The target is a MORN repeat variant from Bacteroidota.

Target sequence: MKSPILLIASLVLFITGCSSNTTKEFIAGTYVSEDSSNYSMASDTLEIEESTDNNYFIHRKTGFRLIRNGKKGKRQYETEEWKALYDTSTKSLMEISKGKIITFYPKENKLAVGKREYKKIN

Starting nanobody, numbered sequentially along the chain: QWQLVESGGGLVQAGGSLRLSCTASGFTGTVRFMGWYRQTAGNEREWVAFIMSTGMTIYADSVKGRFTISRDNAKNTVYLQMNSLKPEDTAVYYCAAKTLSSQGFSWGQGTPVTVSS

Modelled complex:
């Protein structure tokens, strides 16, 4: 029965339906971006949580180290708080402070803010 | 190039009302996002309210229940009805607008609002 193995493989592929199938279900979570020009000492984290009425809070934390004469400096952190409005027609967030558009790519497990991409870690 | 044209600012006594308006002049089509920010002396500009072309709104906590944002999509005009004004509402109010494709907000020049006690 050569066909049953093919059918079983097809069935296993359809189990991928456990992945996020809607942008709305994907949005909340933690996203990271690494600047890797030379294992960048910079990191950028977005923690997104849903509020009511298609509003979202985004907690941003950026960390960096200064490198002088090949020596790593102390890690410094900055935090920002963003509010965003979800646009159901484009399935994107509009960040209110500066008008940035946040686009989600659930199949690739990421989001983008302009040209900067963030991978979802949870 | 389209511009934001604001009106409606002025001097008002505490407890009074003002209605701000802002029109996207020279834009064809419907502007997706319109809203209001304000800035007081010595502070950073803060958002007040936003409205999408779909009618969905968001308000800052400090103005909920007192301010109402609305829009006329055909005119690309946004309004801010400010009721029960307090001296703390004294600021320069800026109109902001954005399309889906634009980089950041387009801004009006600001309209001063002064609320006297």
């Amino acid at each position: 029965m050569k066909s049953p193995i093919l059918l079983i493989a097809s069935l296993v592929l359809f189990i991928t339906g456990c992945s996020s199938n809607t942008t709305k279900e994907f949005i909340a979570g933690t996203y990271v971006s690494e600047d890797s020009s030379n294992y960048s000492m910079a990191s950028d984290t977005l923690e997104i949580e849903e509020s009511t009425d298609n509003n979202y809070f985004i907690h941003r934390k950026t960390g960096f180290r200064l490198i002088r004469n090949g020596k790593k400096g102390k890690r410094q952190y900055e935090t920002e708080e963003w509010k965003a409005l979800y646009d159901t027609s484009t399935k994107s967030l509009m960040e209110i402070s500066k008008g940035k558009i946040i686009t989600f790519y659930p199949k690739e497990n990421k989001l983008a803010v302009g040209k900067r991409e963030y991978k979802k870690i949870n | 190039q389209w511009q934001l044209v604001e009106s409606g600012g002025g001097l008002v006594q505490a407890g009074g009302s003002l209605r701000l308006s802002c029109t996207a002049s020279g834009f064809t089509g419907t502007v997706r996002f319109m809203g209001w920010y304000r800035q007081t002396a010595g502070n950073e500009r803060e958002w007040v309210a936003f409205i999408m072309s779909t009618g969905m709104t968001i308000y800052a906590d400090s103005v909920k229940g007192r301010f109402t944002i609305s829009r006329d999509n055909a005119k690309n005009t946004v309004y801010l009805q400010m009721n029960s004004l307090k001296p703390e509402d004294t600021a320069v109010y800026y109109c902001a607008a954005k399309t889906l494709s634009s980089q950041g907000f387009s801004w009006g020049q600001g309209t001063p609002v002064t609320v006297s006690s």

All structures here, and all verdicts on whether a mutation helps, harms or preserves binding, are computed rather than measured.

What does F105I do in CDR3 of the starting nanobody, which cannot be placed reliably on the target? It is predicted to weaken binding, so the start remains the working design. The mutant's placement is also uncertain, leaving no contacts to explain the result.

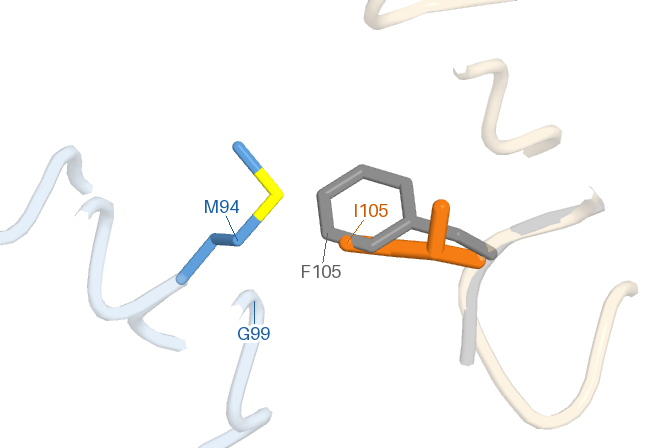
F105I near target M94 and G99, with the old binder laid onto the new pose, the old side chain gray, the new one orange and target residues blue. In every panel, a dashed line is a polar contact in that particular model; the discussion ignores those that don't recur across predictions.

How does F33W+M52A fare, changing CDR1 and CDR2 residues whose contacts are likewise unknown? Predicted binding is stronger, and this becomes the working design. The nanobody now has a credible pose, with W33 against target D87, M94 and I101, and A52 grazing target L85. A larger ring and a smaller neighbor may fit this surface together, but neither mutation is tested alone here.

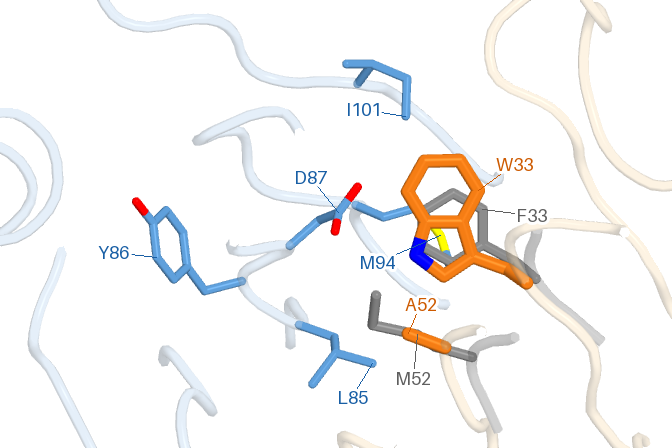
F33W+M52A with target L85, D87, M94 and I101.

Binder R32 forms a salt bridge with target D87, hydrogen-bonds to S89 and touches T90, while binder I58 rests on target N55, L85 and I96. What follows from R32S+I58L? Predicted affinity falls sharply, and the pair is dropped. No reliable pose remains. Lost polar contacts or the differently branched leucine could be responsible.

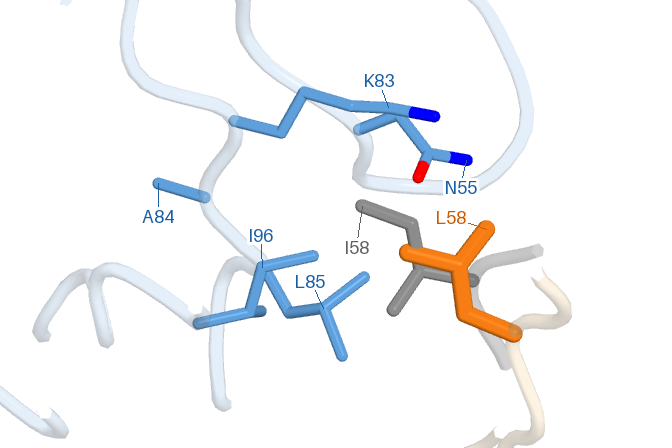
I58L with target N55, L85 and I96.

In CDR2, F50 leans on target I96. How does F50L compare? It underperforms in silico, so F50 stays. Leucine only brushes target L85, M94 and I96, and among other shifts, binder Y37 loses its hydrogen bond to the target S97 backbone. The ring probably fills this hydrophobic patch better.

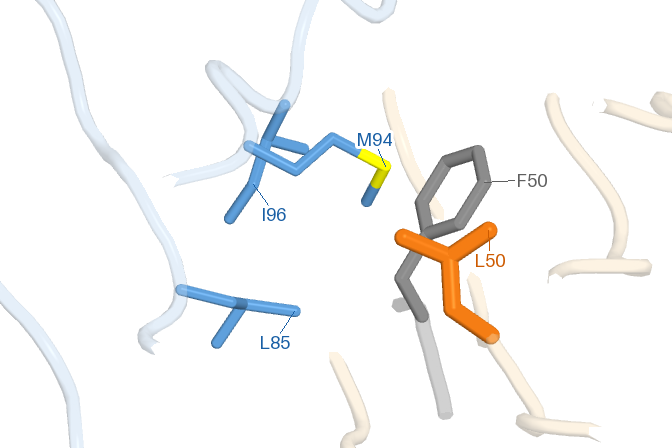
F50L with target L85, M94 and I96.

What happens when I58F puts a ring at the CDR2 position touching target N55, L85 and I96? Predicted affinity rises, and F58 is carried forward. It lies against target N54 and L85, and binder W33 and F50 also gain contact with L85. Closer packing around that leucine seems to outweigh hydrogen bonds lost by binder Y37 and T57.

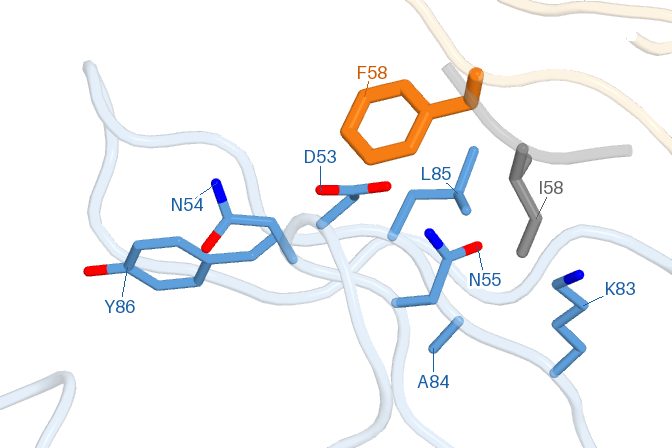
I58F with target N54, N55 and L85.

Binder W33 now covers target L85, D87 and M94. What is the effect of W33F? Predicted binding is weaker, and the working design keeps tryptophan. Phenylalanine holds on to target D87 and M94 but misses L85, suggesting that the larger ring is needed to span the patch.

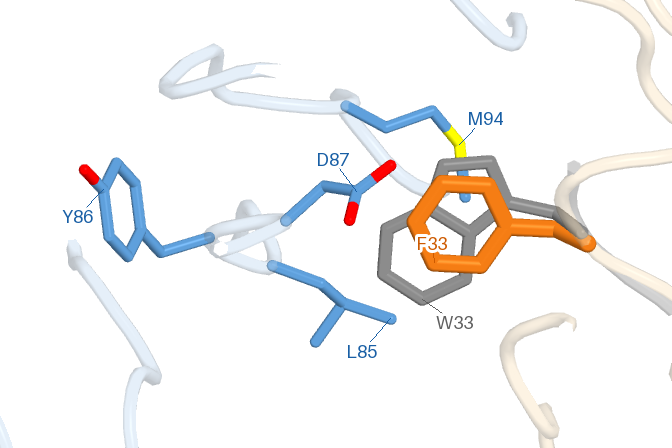
W33F with target L85, D87 and M94.

In the working design, R32 hydrogen-bonds to target S89 and touches T90. How does R32P turn out? It outperforms in silico and is adopted. Proline makes no stable target contact, although binder T54 now meets target S89. The contacts explain little, but proline may stiffen CDR1 in a useful shape.

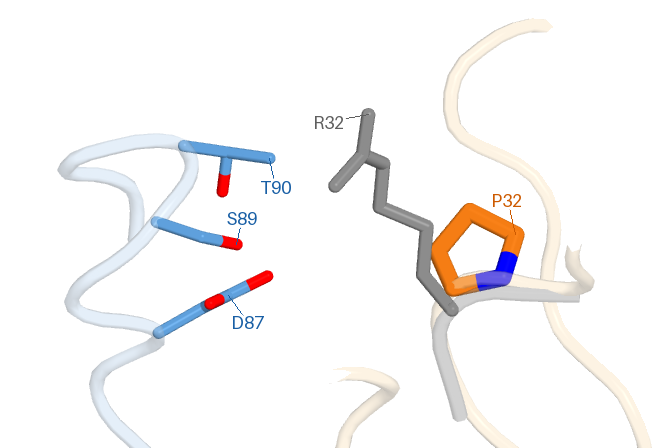
R32P with target D87, S89 and T90.

Binder K98, in CDR3, hydrogen-bonds to the target G99 backbone and lies along G99 and I101. What does K98L do? It is predicted to weaken binding greatly and is discarded. Leucine contacts target M94, G99 and I101, but the hydrogen bond is gone. Hydrophobic bulk apparently cannot replace lysine's long chain and charged tip.

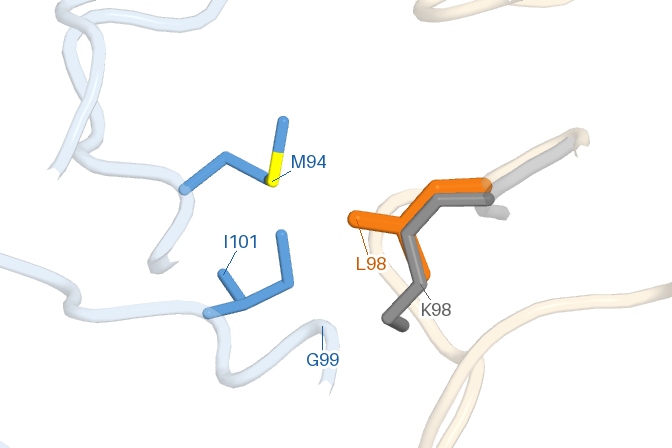
Binder K98L with target M94, G99 and I101.

With binder F58 resting on target N54 and L85, what comes of F58E? Predicted affinity falls steeply, so F58 remains. Glutamate touches target I96 instead, and binder F50 also loses L85 as nearby contacts rearrange. A charged group is probably a poor cover for this leucine.

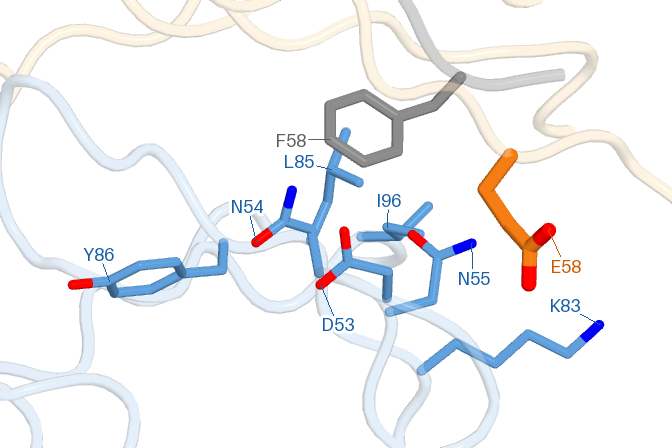
F58E with target N54, L85 and I96.

How does K98S fare, putting a small polar residue where the binder's lysine meets target G99 and I101? Predicted binding is much weaker, and lysine is retained. Serine still hydrogen-bonds to the target G99 backbone but loses the packing. Taken with K98L, this suggests that the position needs both reach and a polar end.

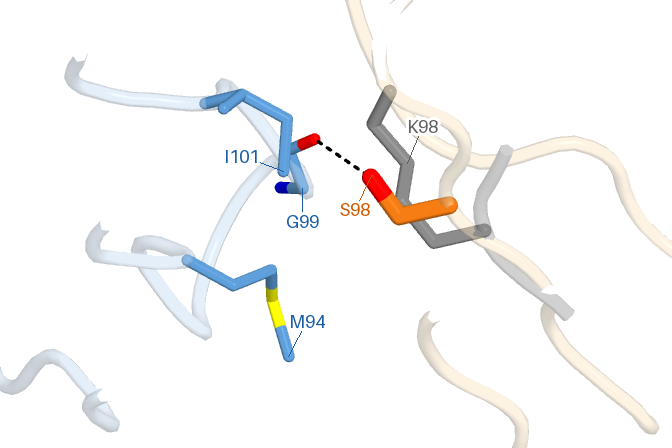
Binder K98S with target M94, G99 and I101.

Binder M56, in CDR2, touches target N54 and T88, while binder F105 sits against target M94, I96, K98 and G99. What is the result of M56T+F105M? The design underperforms badly in silico and is set aside. T56 has no lasting target contact, and M105 keeps only target M94 and I96. Either loss of packing could account for the drop.

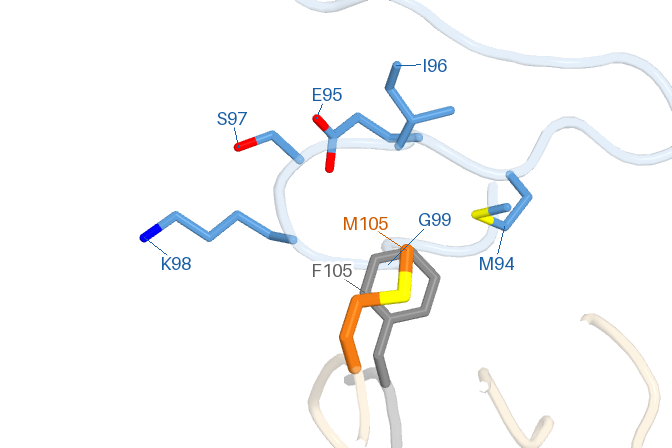
F105M with target M94, I96, K98 and G99.

What if F58R brings a positive charge to the binder position contacting target N54 and L85? Predicted binding is far weaker, and the working design is unchanged. Arginine touches target D53 and L85 and hydrogen-bonds to the D53 backbone, but binder M56 loses target N54 and T88. Since both charges fare poorly, the site appears to prefer a nonpolar residue.

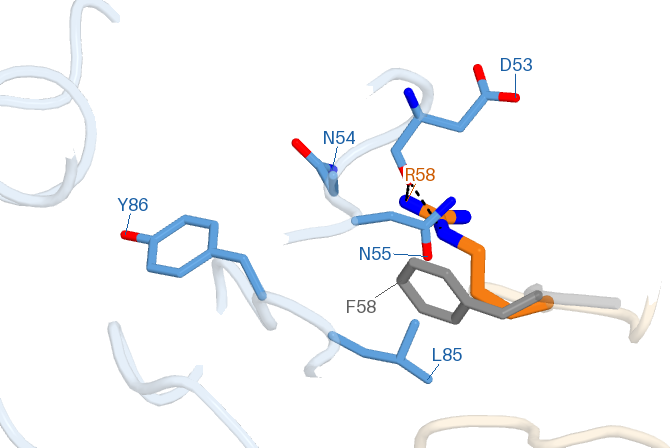
F58R with target D53, N54 and L85.

Binder F50 contacts target L85, M94 and I96, and binder K98 engages target G99 and I101. How does F50Y+K98T compare? Predicted affinity falls, and neither mutation is kept. Tyrosine retains the ring's partners, whereas threonine only skims target M94, G99 and I101. Binder Q103 gains contact with target K100 and I101, which may compensate in part.

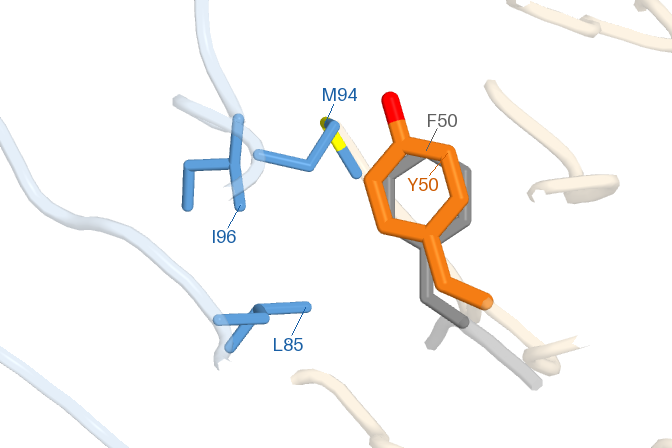
F50Y, from F50Y+K98T, with target L85, M94 and I96.

What does F50Y do alone, adding a hydroxyl to the ring beside target L85, M94 and I96? It is predicted to weaken binding severely, so F50 stays. The ring's partners are the same, but binder T54, M56 and F105 lose target S89, T88 and I96, respectively. The hydroxyl may sit poorly in this nonpolar patch and displace its neighbors. K98T seems to soften that penalty in the preceding design.

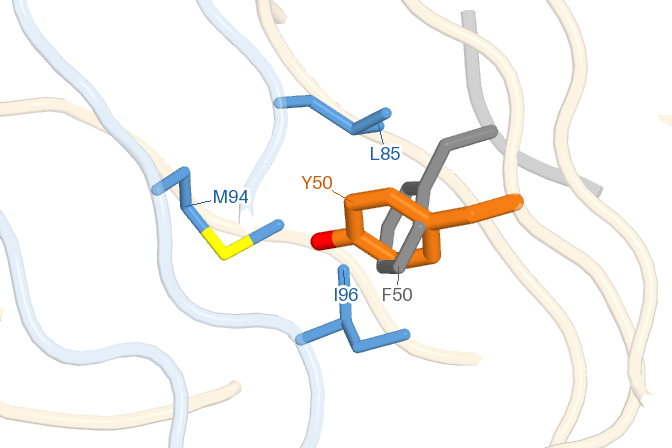
F50Y alone with target L85, M94 and I96.

In CDR2, T54 touches target S89, and binder F58 covers target N54 and L85. What is the outcome of T54V+F58D? It underperforms in silico and is not carried forward. Valine meets target T88 and aspartate meets target N55, while binder positions 50 and 58 both lose L85. That fits a dislike of charge at 58, though the mutations' effects cannot be separated.

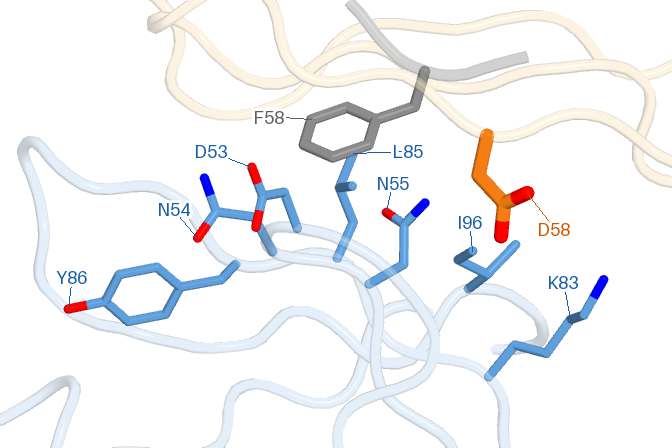
F58D with target N54, N55 and L85.

Given that binder F105 lies against target M94, I96, K98 and G99, how does F105Y fare? Predicted affinity falls a long way, and phenylalanine is kept. Tyrosine preserves those contacts and adds hydrogen bonds to the backbone of target E95 and I96, so the contacts do not explain the loss. Stripping water from the hydroxyl may cost more than the bonds repay.

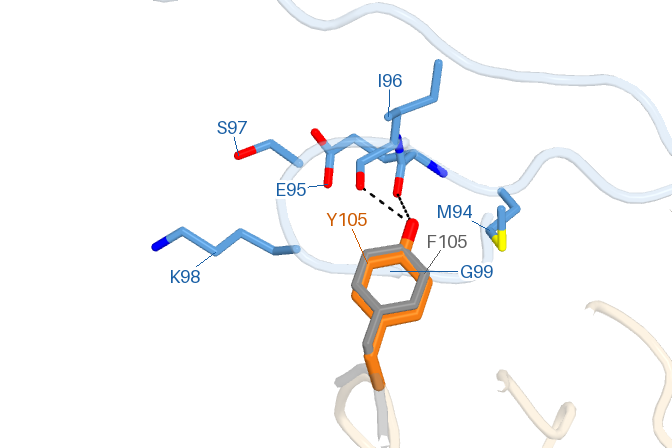
F105Y with target M94, E95, I96, K98 and G99.

Binder M56 rests on target N54 and T88, and binder F58 on target N54 and L85. What does M56S+F58I do? It is predicted to strengthen binding and becomes the working design. Serine hydrogen-bonds to target D53 and N54, isoleucine contacts target N55, L85 and I96, and binder W33 gains a hydrogen bond to the target L85 backbone. A small hydroxyl plausibly suits that polar target loop, but the gain belongs to the pair.

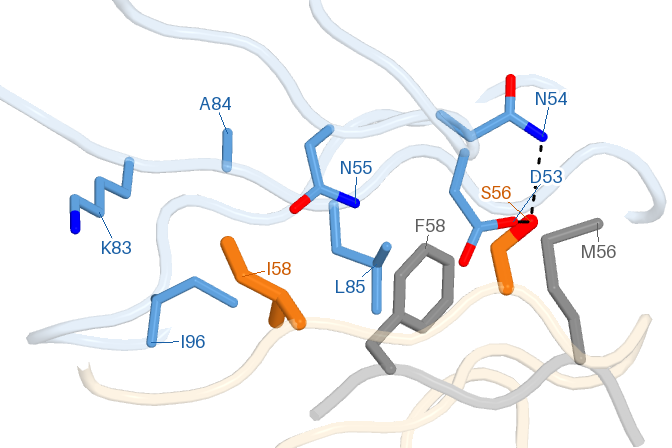
M56S+F58I with target D53, N54, N55, L85 and I96.

This design is the best overall, differing from the start by R32P+F33W+M52A+M56S. Its predicted binding is far stronger than the start's, and its interface is modelled with confidence.

Final sequence: QWQLVESGGGLVQAGGSLRLSCTASGFTGTVPWMGWYRQTAGNEREWVAFIASTGSTIYADSVKGRFTISRDNAKNTVYLQMNSLKPEDTAVYYCAAKTLSSQGFSWGQGTPVTVSS

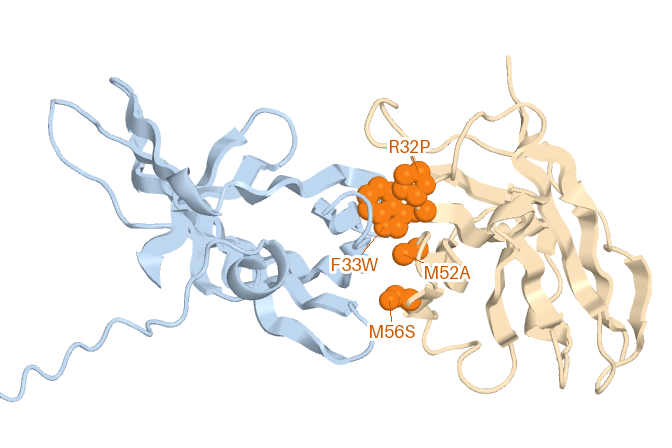
The whole final complex, with the target pale blue, the binder pale orange and side chains that differ from the start as orange spheres.

The predictions favor a binder that covers the target's hydrophobic L85, M94, I96 and I101. That means tryptophan at binder position 33, phenylalanine at 50 and 105, and phenylalanine or isoleucine at 58. Small A52 does well alongside W33, as does S56 alongside I58. Proline is favored at 32, perhaps for loop shape, and lysine at 98, where it lies along target M94, G99 and I101, although its hydrogen bond is absent from the final model.

Around this core, the final model places polar groups. Binder S53 and T54 hydrogen-bond to the target's D87–S89 stretch, binder S56 and T57 to its D53–N55 stretch, and framework Y37 to its backbone at I96 and S97. Framework D61 pairs with target K83.

The predictions disfavor charge at binder position 58, smaller side chains at 33, 50 or 98, and tyrosine at 50 or 105, even where its hydroxyl adds hydrogen bonds.